Target, 8-oxo-dGTP diphosphatase: MSDSSSSPRPRRPLARPGFDPATQPWVLANDSLPAVPTRLLTPESLRGTLSQPSTWTLELSRDTDLRYPGREGAPVPAAVLIPLVTRDNGVSIMLTQRAAHLHDHAGQISFPGGRIELSDSTPEAAALREAQEETGLPSSYVEVLGSMPPYLTATGFSIIPVVSLVRPGFDLAPDAFEVAEVFEVPLSFLMDPANHRLYEARLEDGRVRQYYGMPYGKHFIWGATAGMLRNLYHLLRHGFEPR

Starting minibinder: SKKKKKIKKYKKKLEEYLEEYEKMDEDGDYDEDDIEDLAEKIVDGVYDVIEENDDEELEDFVYDLLNDAQEIGMSDKDQIELLLEVVESIVESL

Here is the predicted structure of the unmutated complex.
């Protein structure tokens, strides 16, 4: 005997039907922009660049300007760790693929991070705490190099990207409930604008969204994560060359 | 207003769901299905507000908000709390 008075309604996704960010039209975002030379992607050059950054141009989020009424005010403060792992074959960036539990929000590629809590002494502390919680990355392996300017989203996040070097030899213990996969992408790949695509999606209501996408194997890095990587590219392409 | 009363009803539902989540977390007796079921209740509640108010902008905003929250690594619990904050802000603006 059923103890239900009615069948539950079918699940209704919050995702836009037919929208797949990886399949939208795009153009290369490489107009007159060179790859960062590999000599500027060594740990020594990275330390130099982050300690005395030259003038560079910050790209703002390309999200819509529309805001929902009643959601105005101070941004939600957040921090992410950009972990530059030193490997024998060059520096890589560690990224996570989120485990999807909230309806239809599967598989987002992101840096480890989260909200800055009142107990965090600095945005850097928040980024390190979140990285350890999500991946098990011990902070003893992490050398913070510096922070980039906040990346602001149309939804109200203010994300401080904390750039760091990570010494190899760590053991990860990812929180499998929150993180489906931890993987690495060569820094040289992400610092080459031949791999930067500027996507344009036309929504059903006629609005147009623009976002960066950076496909790498089976992974599609896009949205705010790609936007922060694009800004890292601008920072590093004017990087410090040791004498 | 009618919109304000409906949104306050949804806010009460979110608070009940957050309490349910916190009890699961404290007891440690939950799995992926329990969290997914709770997320579905939250999503259905947001959709009900949208449907009653014909507010496609709210649907898009919530989608983008949760996508951004995922991109900064927020836990499911933190995402539920964020949705509660958003609903409270909307109620205050009405």
């Amino acid at each position: 005997m059923s103890d239900s008075s009615s069948s539950p309604r079918p699940r209704r996704p919050l995702a836009r039907p037919g929208f797949d960010p990886a399949t939208q039209p795009w153009v290369l975002a490489n107009d007159s922009l060179p790859a960062v030379p590999t000599r500027l992607l060594t740990p020594e050059s990275l330390r130099g660049t982050l300690s005395q950054p030259s003038t560079w141009t910050l790209e703002l989020s390309r999200d819509t300007d529309l805001r929902y009424p009643g959601r105005e005010g101070a941004p939600v403060p957040a921090a992410v760790l950009i972990p530059l792992v030193t490997r024998d074959n060059g520096v890589s960036i560690m990224l996570t693929q989120r485990a999807a539990h909230l309806h239809d929000h599967a598989g987002q590629i992101s840096f480890p991070g989260g909200r800055i809590e009142l107990s965090d002494s600095t945005p850097e502390a928040a980024a390190l705490r979140e990285a350890q919680e999500e991946t098990g990355l011990p902070s003893s392996y992490v050398e913070v190099l510096g922070s980039m300017p906040p990346y602001l989203t149309a939804t109200g996040f203010s994300i401080i990207p904390v750039v760091s070097l990570v010494r190899p030899g760590f053991d990860l213990a990812p929180d499998a409930f929150e993180v489906a996969e931890v993987f690495e992408v060569p820094l040289s790949f992400l610092m080459d604008p031949a791999n930067h695509r500027l996507y344009e999606a036309r929504l059903e209501d006629g609005r147009v969204r623009q976002y960066y996408g950076m496909p790498y194997g089976k992974h599609f890095i896009w949205g705010a994560t790609a936007g922060m990587l694009r800004n890292l590219y601008h920072l590093l392409r004017h990087g410090f060359e040791p004498r | 207003s009618k919109k304000k009363k409906k949104i306050k009803k949804y806010k009460k539902k979110l608070e009940e769901y957050l309490e349910e989540y916190e009890k699961m977390d404290e007891d440690g007796d939950y799995d992926e299905d329990d969290i997914e079921d709770l997320a579905e209740k939250i999503v259905d509640g947001v959709y009900d507000v949208i449907e009653e108010n014909d507010d496609e902008e709210l649907e898009d905003f919530v989608y983008d908000l949760l996508n951004d929250a995922q991109e900064i690594g927020m836990s499911d619990k933190d995402q539920i709390e964020l949705l509660l904050e958003v609903v409270e802000s909307i109620v205050e603006s009405l």

The site is a pocket lined by the target's A78, V80, F157 and I159, with T153, T155 and Q108 nearby and arginines such as R12, R16, R115 and R209 around it. The binder meets it mainly with its third helix, flanked by the second and fourth. All structures and binding changes here are computed, and none has been confirmed by measurement. Each variant is compared with the baseline, the best design so far, and replacements always refer to the binder.

I72K replaces an isoleucine that sits against the target's A78, V80, F157 and I159 and makes a backbone hydrogen bond with G114. Computed for I72K: far weaker binding. No reliable bound arrangement emerges, probably because burying a charge among these nonpolar side chains is costly.

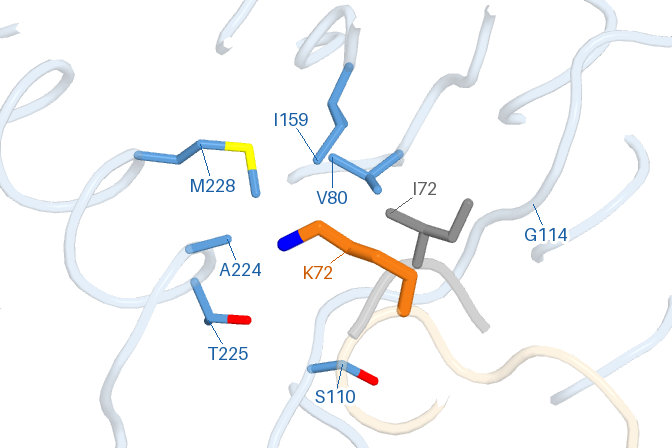
I72K overlaid on the earlier design's pose near target V80, G114 and I159, with the old side chain gray, the new one orange and target residues blue. Only one of the repeated predictions is pictured each time, with dashes for its possible hydrogen bonds; the text follows the consensus of the predictions, so the two can differ.

E51T comes with L65M. In helix 2, E51 forms salt bridges with the target's R9 and R12, while L65 in helix 3 rests on T155 and F157. If I had to sum up the prediction in a word, it'd be neutral. Threonine makes no lasting contact and methionine keeps leucine's partners, which suggests those bridges are dispensable.

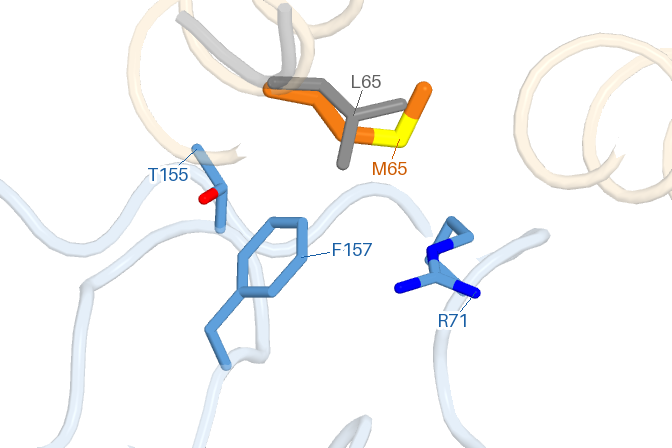
L65M with target R71, T155 and F157.

Q79Y alters a helix 4 residue lying against the target's L102. The substitution is predicted to be neutral with respect to affinity. Tyrosine leans on the same leucine, so its larger ring seems to fit without adding much.

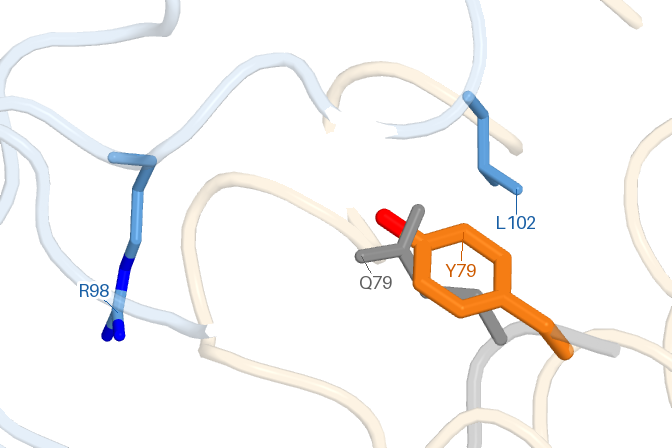
Q79Y with target R98 and L102.

E59L and L65V both fall in helix 3, where E59 has no regular partner and L65 touches the target's T155 and F157. In the presence of this pair, modelled binding appears unaffected. L59 stays clear of the target and the shorter valine keeps only T155, so reaching F157 from position 65 looks optional.

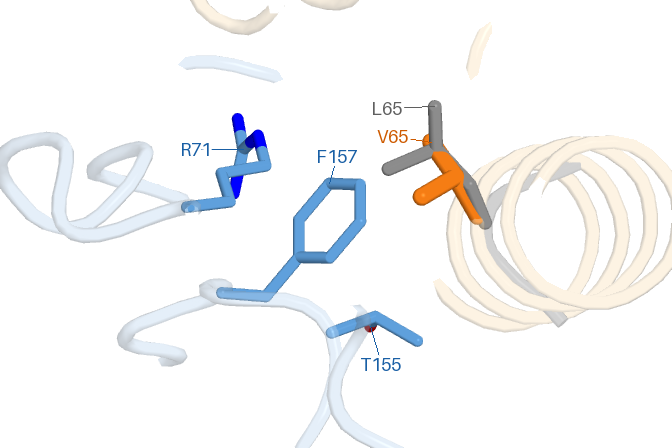
L65V with target R71, T155 and F157.

D48E lengthens an acid paired with the target's R12, and E85D shortens one in helix 4 paired with R115. In this model, they leave the binder no better or worse at binding. Both salt bridges disappear, hinting that these outlying, probably water-exposed pairs contribute little.

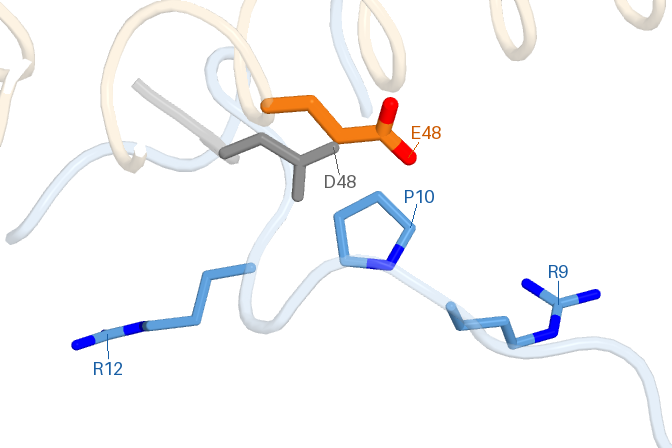
D48E with target R9, P10 and R12.

E59M changes the uninvolved E59, while D64T removes a helix 3 acid that bridges to the target's R16 and R209. Computed for the pair: essentially unaltered binding. Methionine finds no steady partner, and threonine settles against the target's L66 and T155, perhaps making up for the lost charge pairs.

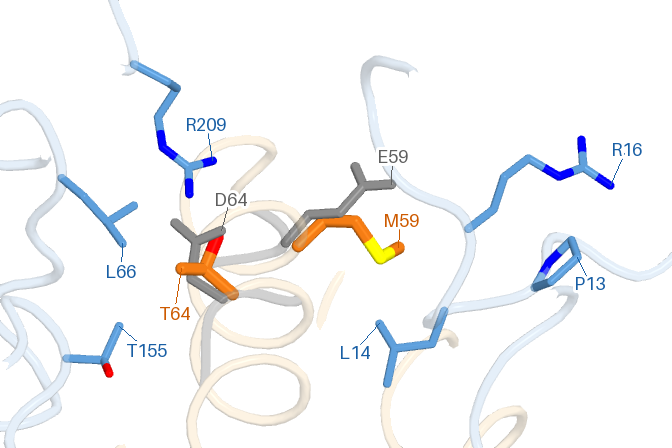
D64T and E59M with target L14, R16, L66, T155 and R209.

L65T and A69G lie a helical turn apart, with L65 on the target's T155 and F157, and A69 also on F157. In a word, predicted binding is worse. Both new residues only graze the target. Thinning the cover over F157 in two places may be responsible, and glycine may also loosen the helix, but the replacements' effects can't be separated.

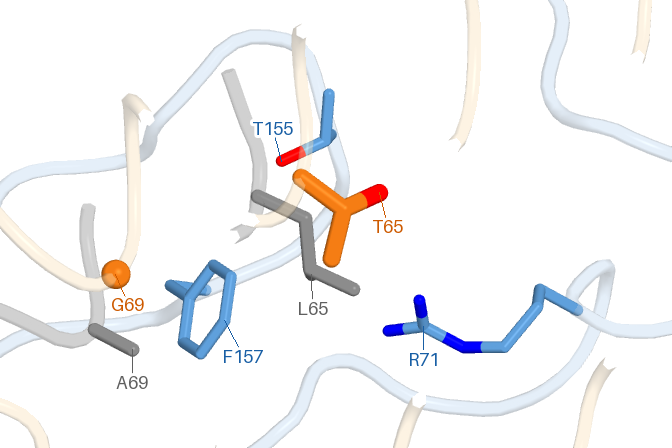
L65T and A69G with target R71, T155 and F157.

E32D and Y47L are in helix 2, where E32 lies on the target's F177 and Y47 just brushes R12. Together they are predicted to be neutral for affinity. D32 falls out of contact, while L47 presses against R12 and hydrogen bonds to it through its backbone, so a small loss and gain may cancel.

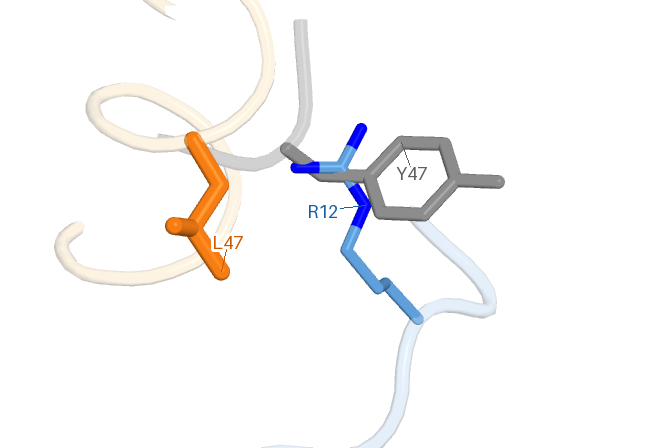
Y47L with target R12.

D64Y and L65E replace the acid paired with the target's R16 and R209 and the leucine on T155 and F157. With both present, computed binding appears unaffected. Tyrosine meets the target's L66, while glutamate keeps leucine's partners and adds a salt bridge to the target's R71. Position 65 can evidently hold a charge, possibly because the carbon stem packs while the tip reaches an arginine.

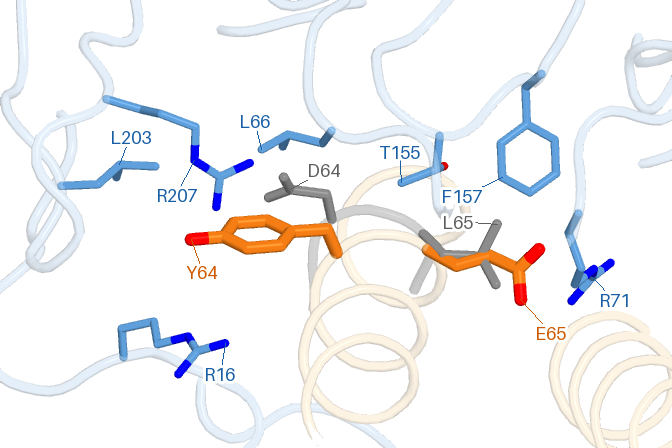
D64Y and L65E with target R16, L66, R71, T155 and F157.

N67D changes a helix 3 asparagine resting on the target's W222. In this model, it leaves the binder better at binding, and it becomes the baseline. Aspartate forms a salt bridge with R209, a plausible gain from adding charge with almost no change in size. Contacts also shift farther away, with the binder's Y21 and M24 now reaching the target's F177, so the bridge may not be the whole explanation.

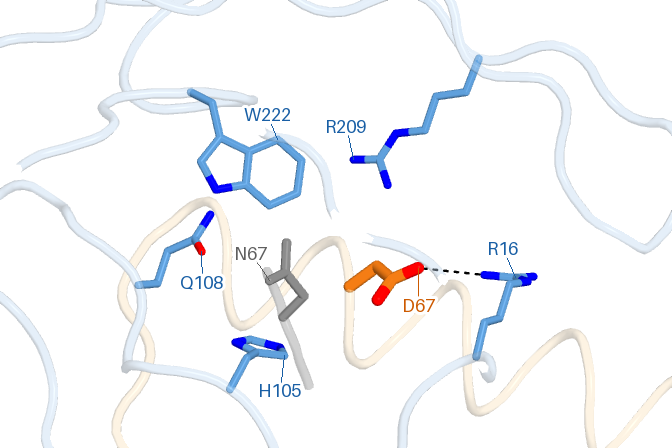
N67D with target Q108, R209 and W222.

Y63G and I72F are made on that baseline, where Y63 covers the target's L14, A15 and R16, and I72 touches F157 and I159. Computed for the pair: about the same binding. Glycine retains only a glancing contact with R16, phenylalanine reaches A78 as well as F157 and I159, and the binder shifts on the target. The pocket seems to accept a larger nonpolar group, though a gain there could be masking a loss at 63.

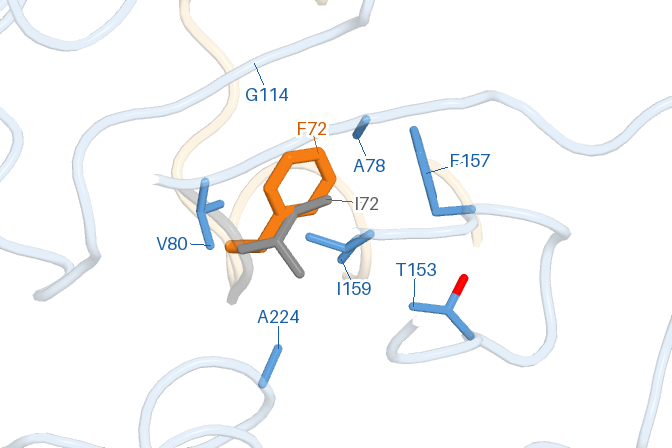
I72F with target A78, V80, F157 and I159.

D76E lengthens a helix 4 residue that lies against the target's H101 and L102 and hydrogen bonds to the H101 backbone. My one-word summary of the prediction is neutral. Glutamate gives up those contacts and only skims F177 and E178, while the binder's M74 gains a backbone hydrogen bond to the target's R98, which may compensate.

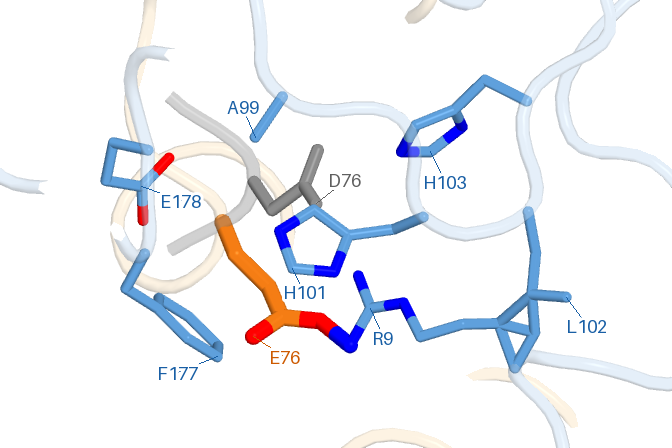
D76E with target H101, L102, F177 and E178.

E36W replaces a helix 2 residue scarcely touching the target's R11, and D67S removes the acid paired with R209. These substitutions are predicted to leave affinity about the same. Tryptophan spreads over the target's R9, P10, H101, L102 and H103, while serine has little contact with R209 or W222. The new packing may offset the lost bridge, but neither replacement is tested alone, so D67 stays.

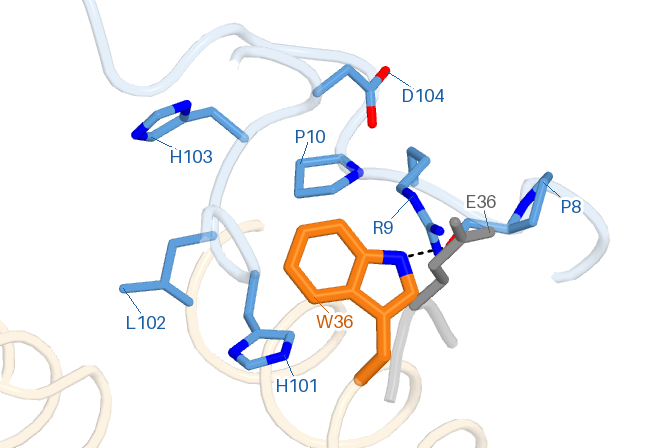
E36W with target R9, P10, H101, L102 and H103.

Y47N comes with E85D. In this baseline, Y47 lies on the target's R12 and L14 and hydrogen bonds to the P13 backbone, and E85 pairs with R115. In their presence, modelled binding appears unaffected. Asparagine keeps only R12, and this time D85 holds on to R115. The tyrosine's extra contacts apparently count for little.

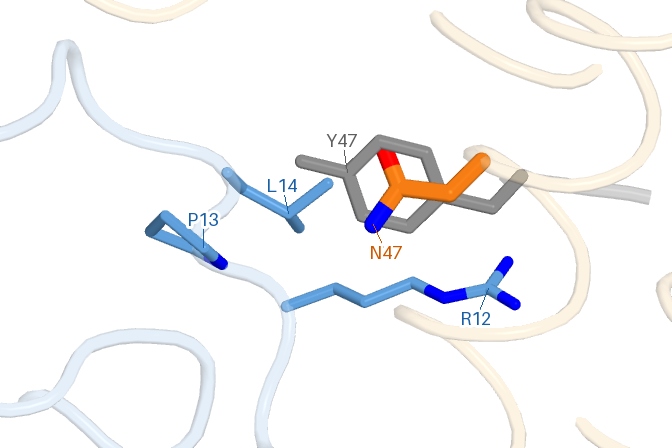
Y47N with target R12, P13 and L14.

V46I enlarges a helix 2 residue on the target's L14. With it, E71Q neutralizes a helix 3 glutamate that bridges to R209, lies along W222, G223 and A224, and has backbone-mediated hydrogen bonds with A224 and T225. In this model, the pair leaves the binder better at binding, and both are kept. Isoleucine stays on L14. Glutamine retains the A224 and T225 bonds and adds one to the target's Q108, while the binder's D64 gains a bridge to R209 and D67 a bond to Q108. A neutral amide may suit this spot better, with R209 served by nearby acids, but extra packing from isoleucine could equally contribute.

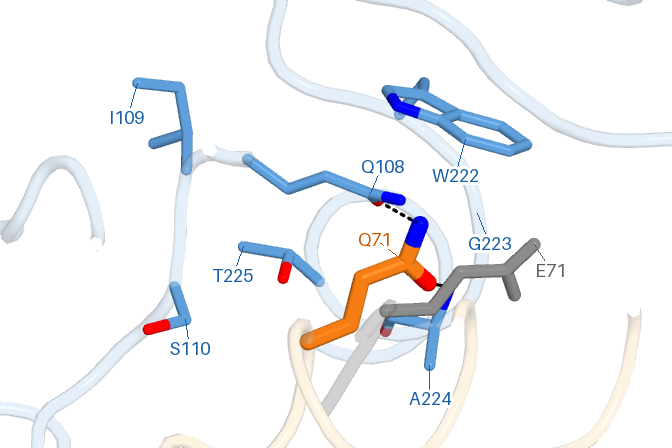
E71Q with target Q108, W222, G223, A224 and T225.

The best design overall carries N67D, V46I and E71Q, and is predicted to bind far better than the start, with a confidently modelled interface.

Its sequence: SKKKKKIKKYKKKLEEYLEEYEKMDEDGDYDEDDIEDLAEKIVDGIYDVIEENDDEELEDFVYDLLDDAQQIGMSDKDQIELLLEVVESIVESL

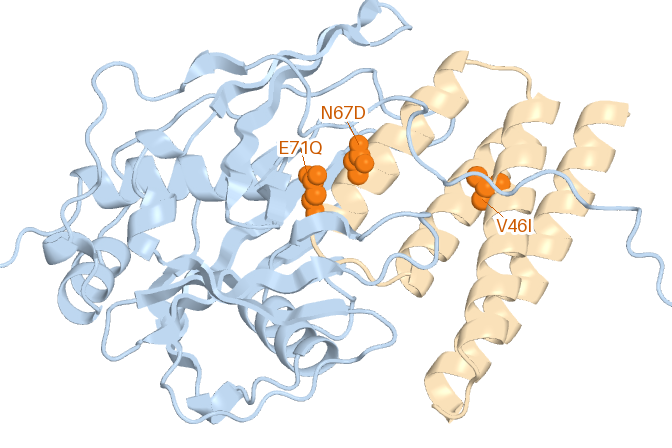
The whole final complex, with the target pale blue, the binder pale orange and side chains that differ from the start as orange spheres.

For this target, the predictions favor an interface carried by helix 3. Binder position 72 needs a nonpolar side chain for the pocket at target F157 and I159: isoleucine fits, and phenylalanine is tolerated alongside Y63G. Positions 65 and 69 should keep F157 covered, although 65 accepts several kinds of side chain. Aspartate is favored at 67, facing target R209 and Q108, and glutamine at 71 is favored in combination with isoleucine at 46, on target L14. The binder's D68 hydrogen bonds to target T153 and T155 in both the starting and final designs, but is never varied.

The things to avoid are lysine, and probably any charge, at 72, and the combination of threonine at 65 with glycine at 69. Changes to the outlying salt bridges at 48, 51 and 85, or to the edge contacts at 47, 76 and 79, make little difference to predicted binding in the variants tried.